# A nanobody against a bacterial Aha1-like domain

The surface covered by the nanobody combined a helical stretch, part of a β-sheet and several loops rich in proline and aromatic residues. It belonged to a bacterial Activator of Hsp90 ATPase homologue 1/2-like C-terminal domain-containing protein.

Target sequence: MNPDLDLSFTRTVDVAPELVWKAWTTPDHLKKWFTPAPWKTIHAEVDLTPGGKFHTVMESPEGERFPNTGCYLEVVPNRKLVWTGALLPGYRPANLGADVPFVFTAIIVLEPSGSGTKYTATVMHSTADGRQKHEAMGFHTGWGKALDQLVALAKTM

Starting nanobody (VHH) sequence: QVQLVESGGGLVQAGGSLRLSCTASGRGLELYSFAWFRQAPGKEREFLATVTWAEGSTYYMDSVKGRFTISRDKGKNTVYLQMDSLKPEDTAVYYCTAVLIGYPNPVYWGQGTQVTVSS

Folding the sequences together gives this model.
Amino acid sequence: MNPDLDLSFTRTVDVAPELVWKAWTTPDHLKKWFTPAPWKTIHAEVDLTPGGKFHTVMESPEGERFPNTGCYLEVVPNRKLVWTGALLPGYRPANLGADVPFVFTAIIVLEPSGSGTKYTATVMHSTADGRQKHEAMGFHTGWGKALDQLVALAKTM
Amino acid sequence: QVQLVESGGGLVQAGGSLRLSCTASGRGLELYSFAWFRQAPGKEREFLATVTWAEGSTYYMDSVKGRFTISRDKGKNTVYLQMDSLKPEDTAVYYCTAVLIGYPNPVYWGQGTQVTVSS
């Protein structure tokens, strides 16, 4: 954890690590929680291996679509998931446009905590400016809200 | 849905001030942060500043920090960019944008408003 470049939060949630993992790694589940309502994730592809495709399409309430493509870097079933927007599948460096204020690599760590999970999300940025932009653009609230949606989904699984 | 309409651009002398307004229509504005970008002729668009709608948290690029102030008025559904100590280098089309909280790039764009700073 480098506080100058990284954002992180930890929450204990009352769903088992295996359910949290399944919510992240099953496309049909991912589509149900990944984007804050009333936005939707209408498409997801999960090639769950290092260098494998992580692709989602989110859709606005009025039907506009926003694709996001990156790849996984580390996959430890039920324990750790690492993915990045900085690389395309197969680790090809991504060409990001000038309208993209930052890029990040995300680390999701799941630790058993009783019958629940100690959930830690860490996102790493290339610059301190990128970190500050991401925080000011609502990282904590946005990723927290998405986790709330994940937990609600997991309780129905 | 969110629609963004900028106003307040125009011609100003160097050292002067302008206040840009961005009226956001739609529901659920708390899902967004709002950011100003600008694009000078022949240049790429440049991120300037952002404010979260719900919390009012702000961030500024060094190039405008201390000269520009971003704010929002929930009662008027409006985001402002107060621009002081303007320089000819600030001449650009200024865009109001909405960023879904936690997403890396804007999802809604206004049409833009021209700011011209004469020497």
């Amino acid at each position: 954890m480098n506080p100058d470049l990284d954002l992180s939060f930890t929450r204990t949630v009352d769903v088992a690590p295996e359910l949290v993992w399944k919510a992240w790694t099953t496309p049909d589940h991912l589509k149900k929680w990944f984007t804050p309502a009333p936005w939707k994730t209408i498409h997801a592809e999960v090639d769950l291996t290092p260098g494998g495709k992580f692709h989602t399409v989110m859709e606005s309430p009025e039907g506009e679509r926003f694709p996001n493509t990156g790849c996984y870097l580390e996959v430890v079933p039920n324990r750790k998931l690492v993915w990045t927007g900085a690389l395309l599948p197969g680790y090809r460096p991504a060409n990001l446009g000038a309208d993209v204020p930052f890029v990040f690599t995300a680390i999701i760590v799941l630790e058993p905590s009783g019958s629940g999970t100690k959930y830690t999300a860490t996102v790493m940025h290339s610059t301190a400016d990128g970190r500050q932009k991401h925080e000011a653009m609502g990282f904590h609230t946005g990723w927290g809200k998405a986790l709330d949606q994940l937990v609600a989904l997991a309780k129905t699984m | 849905q969110v629609q963004l309409v900028e106003s307040g651009g125009g011609l100003v002398q160097a050292g002067g001030s302008l206040r840009l307004s961005c009226t956001a229509s739609g529901r659920g504005l708390e899902l967004y942060s709002f950011a100003w970008f600008r694009q000078a002729p022949g240049k790429e668009r440049e991120f300037l500043a952002t404010v979260t709608w719900a919390e009012g948290s702000t961030y500024y690029m060094d190039s405008v920090k201390g000269r520009f102030t971003i704010s929002r008025d929930k009662g008027k559904n409006t985001v402002y960019l107060q621009m002081d100590s303007l320089k000819p280098e600030d001449t650009a089309v200024y865009y109001c944008t909405a960023v879904l909280i936690g997403y890396p790039n804007p999802v809604y764009w206004g049409q833009g408003t021209q700011v011209t700073v004469s020497s």

Residues are numbered sequentially along each chain, not by an antibody scheme. All structures and binding outcomes here were computed, and none was measured.

In the starting model, the binder's CDR1 met target P38, W39, M137 and K145, while CDR2 lay along the helical stretch. CDR3 reached across loops, strands and helices, and framework R45 formed a salt bridge with target D99. At each step, a script made one swap in the working design, the best design up to that point, and the result was compared with it.

## CDR1 and CDR3 near target P38, W39 and M137

Step 1, L31->K in CDR1, was predicted to destabilize the complex severely. The leucine had rested against target P38 and K145, whereas the lysine variant could not be placed reliably on the target. A positive charge beside K145, in place of a nonpolar contact, may have been unfavorable. L31 stayed.

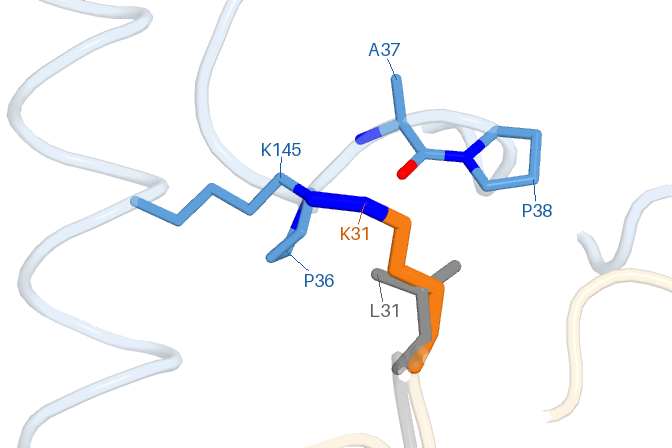
L31->K near target P36, A37, P38 and K145, with the old side chain gray, the new one orange and target residues blue. These views use one predicted model apiece and draw its polar contacts as dashes; only those that persist from model to model count as bonds in the text.

Step 2, L100->G in CDR3, gave a far poorer predicted binder. The leucine had lain against target W39 and M58, and without it the model found no convincing binding arrangement. Glycine probably left a hydrophobic patch uncovered and loosened the loop, and the swap was dropped.

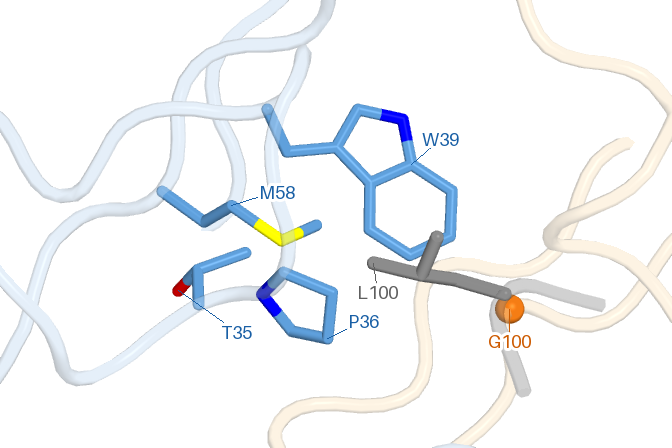
L100->G with target T35, P36, W39 and M58.

With S33->E in CDR1, step 3 made the nanobody much less likely to bind, by the model. The serine had touched target M137, but the glutamate variant had no dependable placement. A long, charged side chain may not have fitted beside the methionine, and serine was retained.

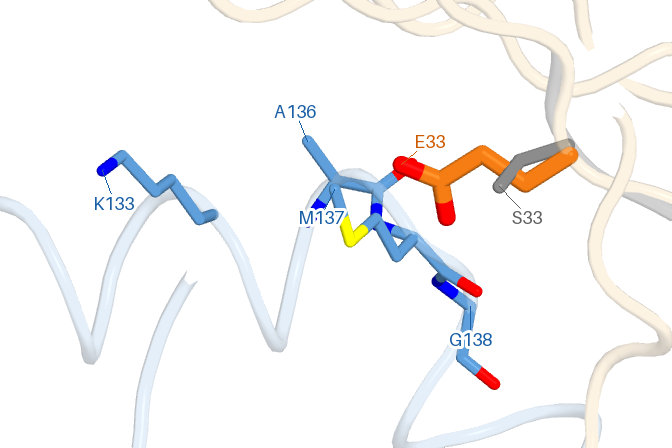
S33->E, with the variant laid onto the earlier design's pose, beside target K133, A136, M137 and G138.

## Along CDR3

In step 4, P106->D decreased predicted affinity. The proline had only grazed target F66 and D99, while aspartate contacted M58 and F66 and hydrogen-bonded to N68. Binder Y103 lost its own bond to N68 and gained contacts with target F34, T35 and P36, and binder E55 lost its bond to target T141. The new contacts apparently did not repay this rearrangement, and the swap was discarded.

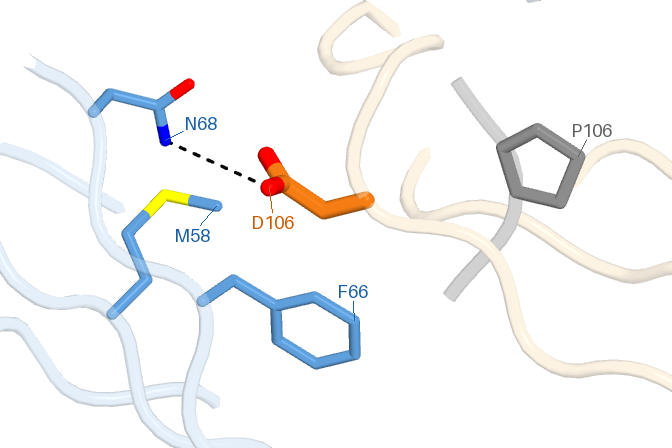
P106->D, with the old binder laid onto the new pose, near target M58, F66 and N68.

Step 5 tried P106->V, and the modelled interface deteriorated. Valine settled against target W39 and F66, but, as with aspartate, binder L100 left target M58 and binder E55 lost its bond to target T141. Similar losses from charged and nonpolar replacements suggested that proline, which was kept, helped hold the loop's shape.

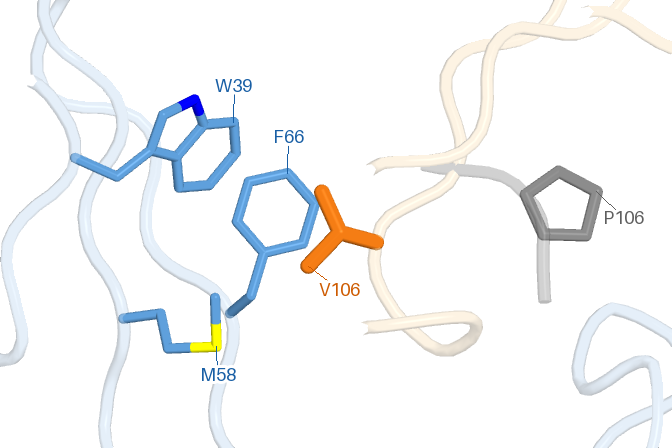
P106->V, with the old binder laid onto the new pose, near target W39, M58 and F66.

Y108->F, in step 6, left predicted affinity about the same. Phenylalanine preserved the tyrosine's contact with target W39 but gave up its contact and hydrogen bond with E62, while binder P104 gained a contact with target F104. The hydroxyl seemed dispensable, but with no clear gain, Y108 remained.

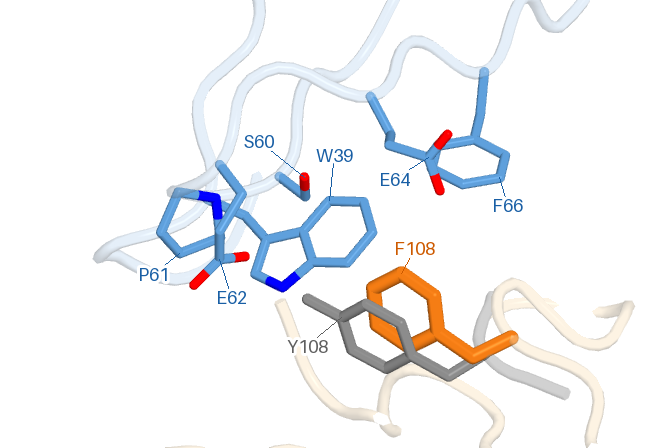
Y108->F beside target W39, E62, E64 and F66.

Step 7, Y108->H, produced a comparable predicted binder. Histidine merely brushed target W39 and E64, while binder P104 and P106 picked up contacts with target F104 and P101, respectively. Either the tyrosine's contacts mattered little or these gains offset their loss. The working design was unchanged.

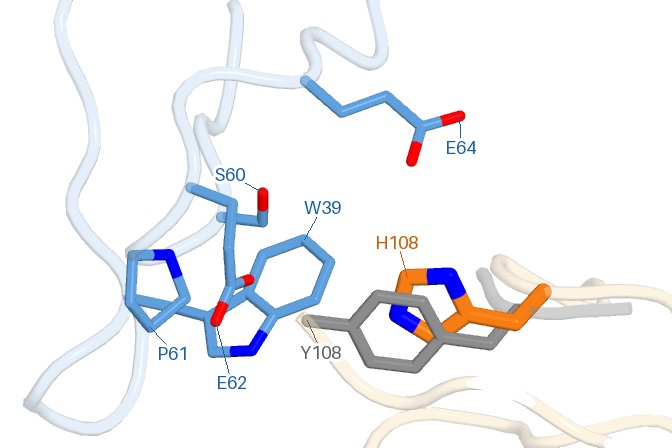
Y108->H beside target W39, P61, E62 and E64.

After N105->K in step 8, the nanobody was about as likely to bind, by the model. Lysine touched target V100 as asparagine had, and binder P104 again reached target F104. The added charge formed no salt bridge with nearby target D99, and the swap was not adopted.

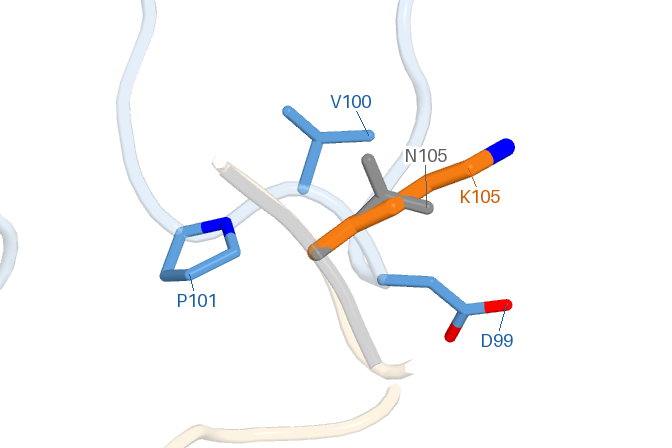
N105->K alongside target D99, V100 and P101.

Step 9, G102->M, was predicted to destabilize the complex. The glycine backbone had hydrogen-bonded to target H134 and the backbone of M137. Methionine traded those bonds for contacts with target G142 and A146, and binder Y103 lost its bond to target N68. Glycine, which stayed, probably let the loop approach closely enough for backbone bonding.

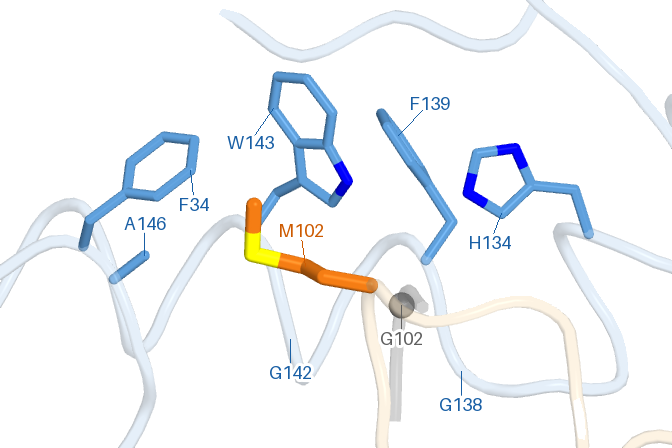
G102->M among target F34, H134, G142, W143 and A146.

## CDR1 and CDR3 facing target M137, M58 and E62

Predicted affinity decreased with S33->G in step 10. Glycine kept no consistent contact with the target, giving up serine's hold on M137, and binder Y59 lost its hydrogen bond to target D129 and its contact with K133. Together with the glutamate result, this suggested that the position needed a side chain, but a small one. The swap was rejected.

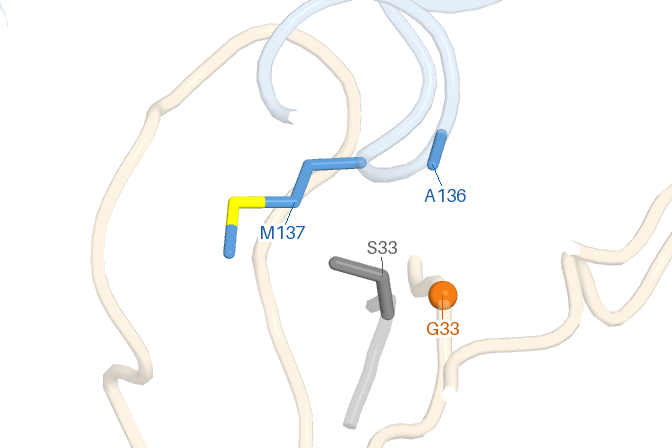
S33->G next to target A136 and M137.

Step 11, Y103->I in CDR3, yielded a poorer predicted binder. Isoleucine still touched target M58 but lacked the tyrosine's contact and hydrogen bond with N68. Despite some gains elsewhere, the salt bridge from binder R45 to target D99 also disappeared. A short, branched side chain with no polar group seemed ill suited here, and Y103 stayed.

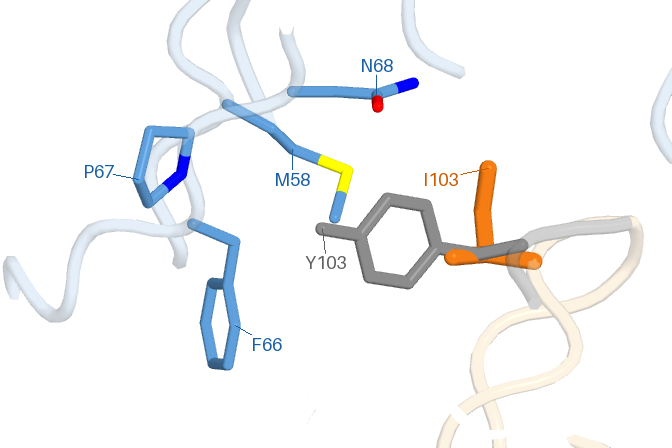
Y103->I facing target M58, F66, P67 and N68.

In step 12, Y108->S left the modelled interface about as good as before. Serine made no lasting target contact where tyrosine had met W39 and E62, and binder I101 replaced L31 against target K145. The swap was not carried forward, but with phenylalanine and histidine it marked position 108 as tolerant.

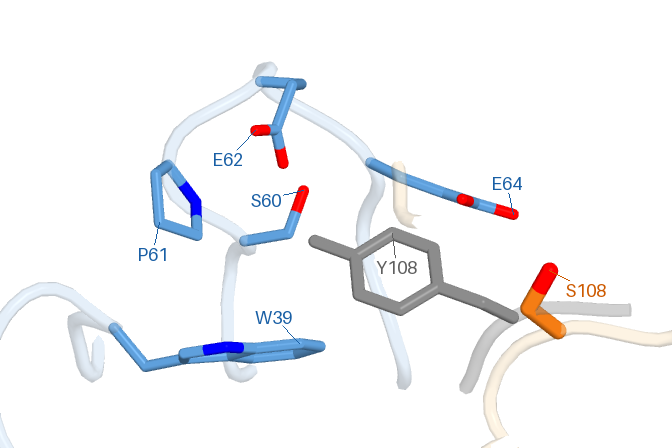
Y108->S near target W39, S60, E62 and E64.

## Around target M137 and the F34–W39 loop

Step 13, T52->N in CDR2, increased predicted affinity. Both residues only skimmed target A136, M137 and G138, so their own contacts did not explain the result. Nearby, binder S33 and S57 gained hydrogen bonds to the backbones of target M137 and A136, respectively, while binder T50 left A136 and G102 lost its backbone bond to M137. The benefit may have come from this local resettling. N52 entered the working design.

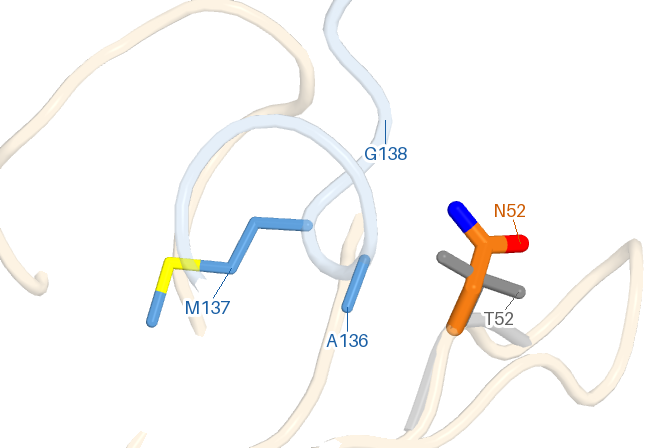
T52->N beside target A136, M137 and G138.

With S33->A in step 14, the modelled interface improved. Alanine kept CDR1 against target M137, although the serine's hydrogen bond to that residue's backbone was lost. A methyl group plausibly suited the methionine better than a hydroxyl, supplying the contact glycine lacked without the bulk or charge of glutamate. A33 was carried forward with N52.

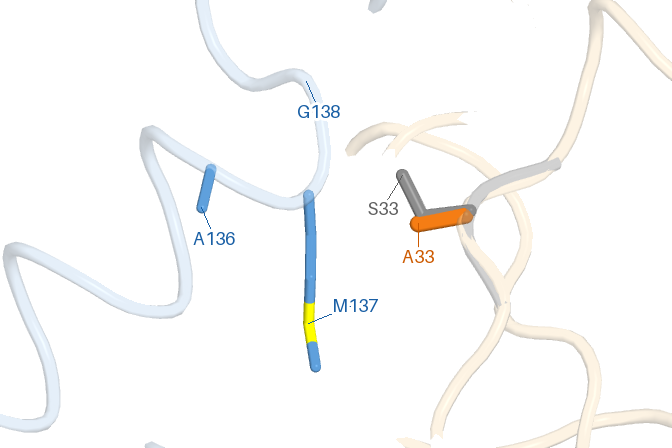
S33->A beside target A136, M137 and G138.

Step 15, L31->N in CDR1, made binding less likely, by the model. Leucine now lay only loosely against target P36–W39 and K145, and asparagine was similarly peripheral. Elsewhere, binder V2 lost its backbone hydrogen bond to target E62, and binder Y108 and I101 lost packing against target E62 and G138, respectively. Direct contacts explained little, though the lysine and asparagine results together hinted at a preference for nonpolar character. L31 was kept.

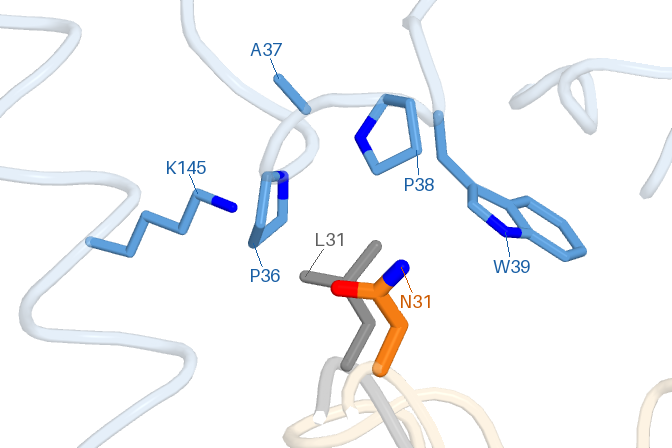
L31->N near target P36, A37, P38, W39 and K145.

Step 16, Y103->R in CDR3, was predicted to stabilize the complex. Arginine gave up the tyrosine's contacts with target M58 and N68 and hydrogen-bonded to the backbone of target F34. Binder G102 regained backbone bonds to target H134 and M137, and framework F47 shifted from target M137 to P101. Unlike isoleucine, arginine offered a long reach and a hydrogen-bond donor, which may have helped seat the loop. R103 joined the working design.

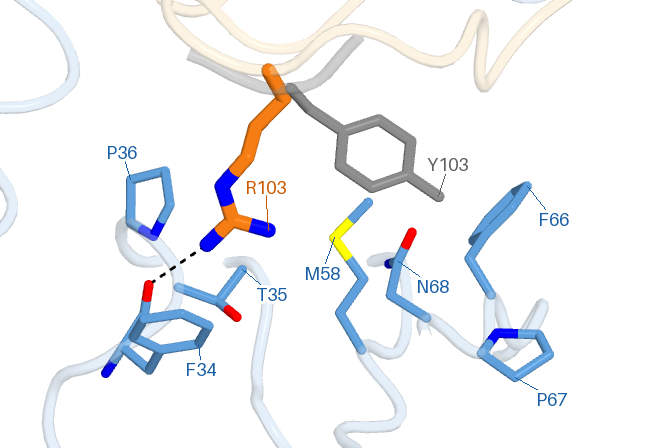
Y103->R among target F34, T35, P36, M58, F66 and N68.

## The whole interface

The best design combined S33->A, T52->N and Y103->R. It was a far better predicted binder than the starting nanobody, and its interface was modelled with confidence.

Final sequence: QVQLVESGGGLVQAGGSLRLSCTASGRGLELYAFAWFRQAPGKEREFLATVNWAEGSTYYMDSVKGRFTISRDKGKNTVYLQMDSLKPEDTAVYYCTAVLIGRPNPVYWGQGTQVTVSS

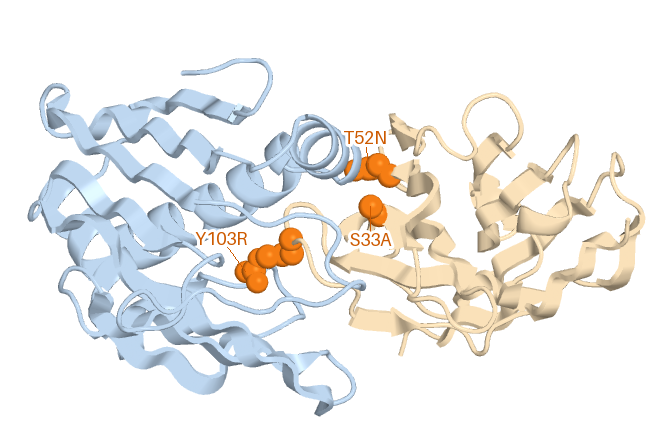
The final complex, with the target pale blue, the binder pale orange and the side chains changed by S33->A, T52->N and Y103->R as orange spheres.

The predictions favored an interface carried largely by CDR3: hydrophobic L100 against target W39 and M58, glycine at 102 for close backbone bonding, a long hydrogen-bond donor at 103, and proline at 106, probably for loop shape. Around target M137, they favored a small nonpolar side chain at binder position 33 and asparagine at 52, whose benefit seemed indirect. Leucine was the best residue tried at 31. Binder Y32, R45, Y59 and I101 also contacted the target, but were never varied.

Binder positions 105 and 108 tolerated the swaps tried, without predicted gain. The models argued against charged or polar replacements at 31, glutamate or glycine at 33, removing the side chain at 100, adding bulk at 102, a short nonpolar residue at 103, and trading the proline at 106 for more direct contact.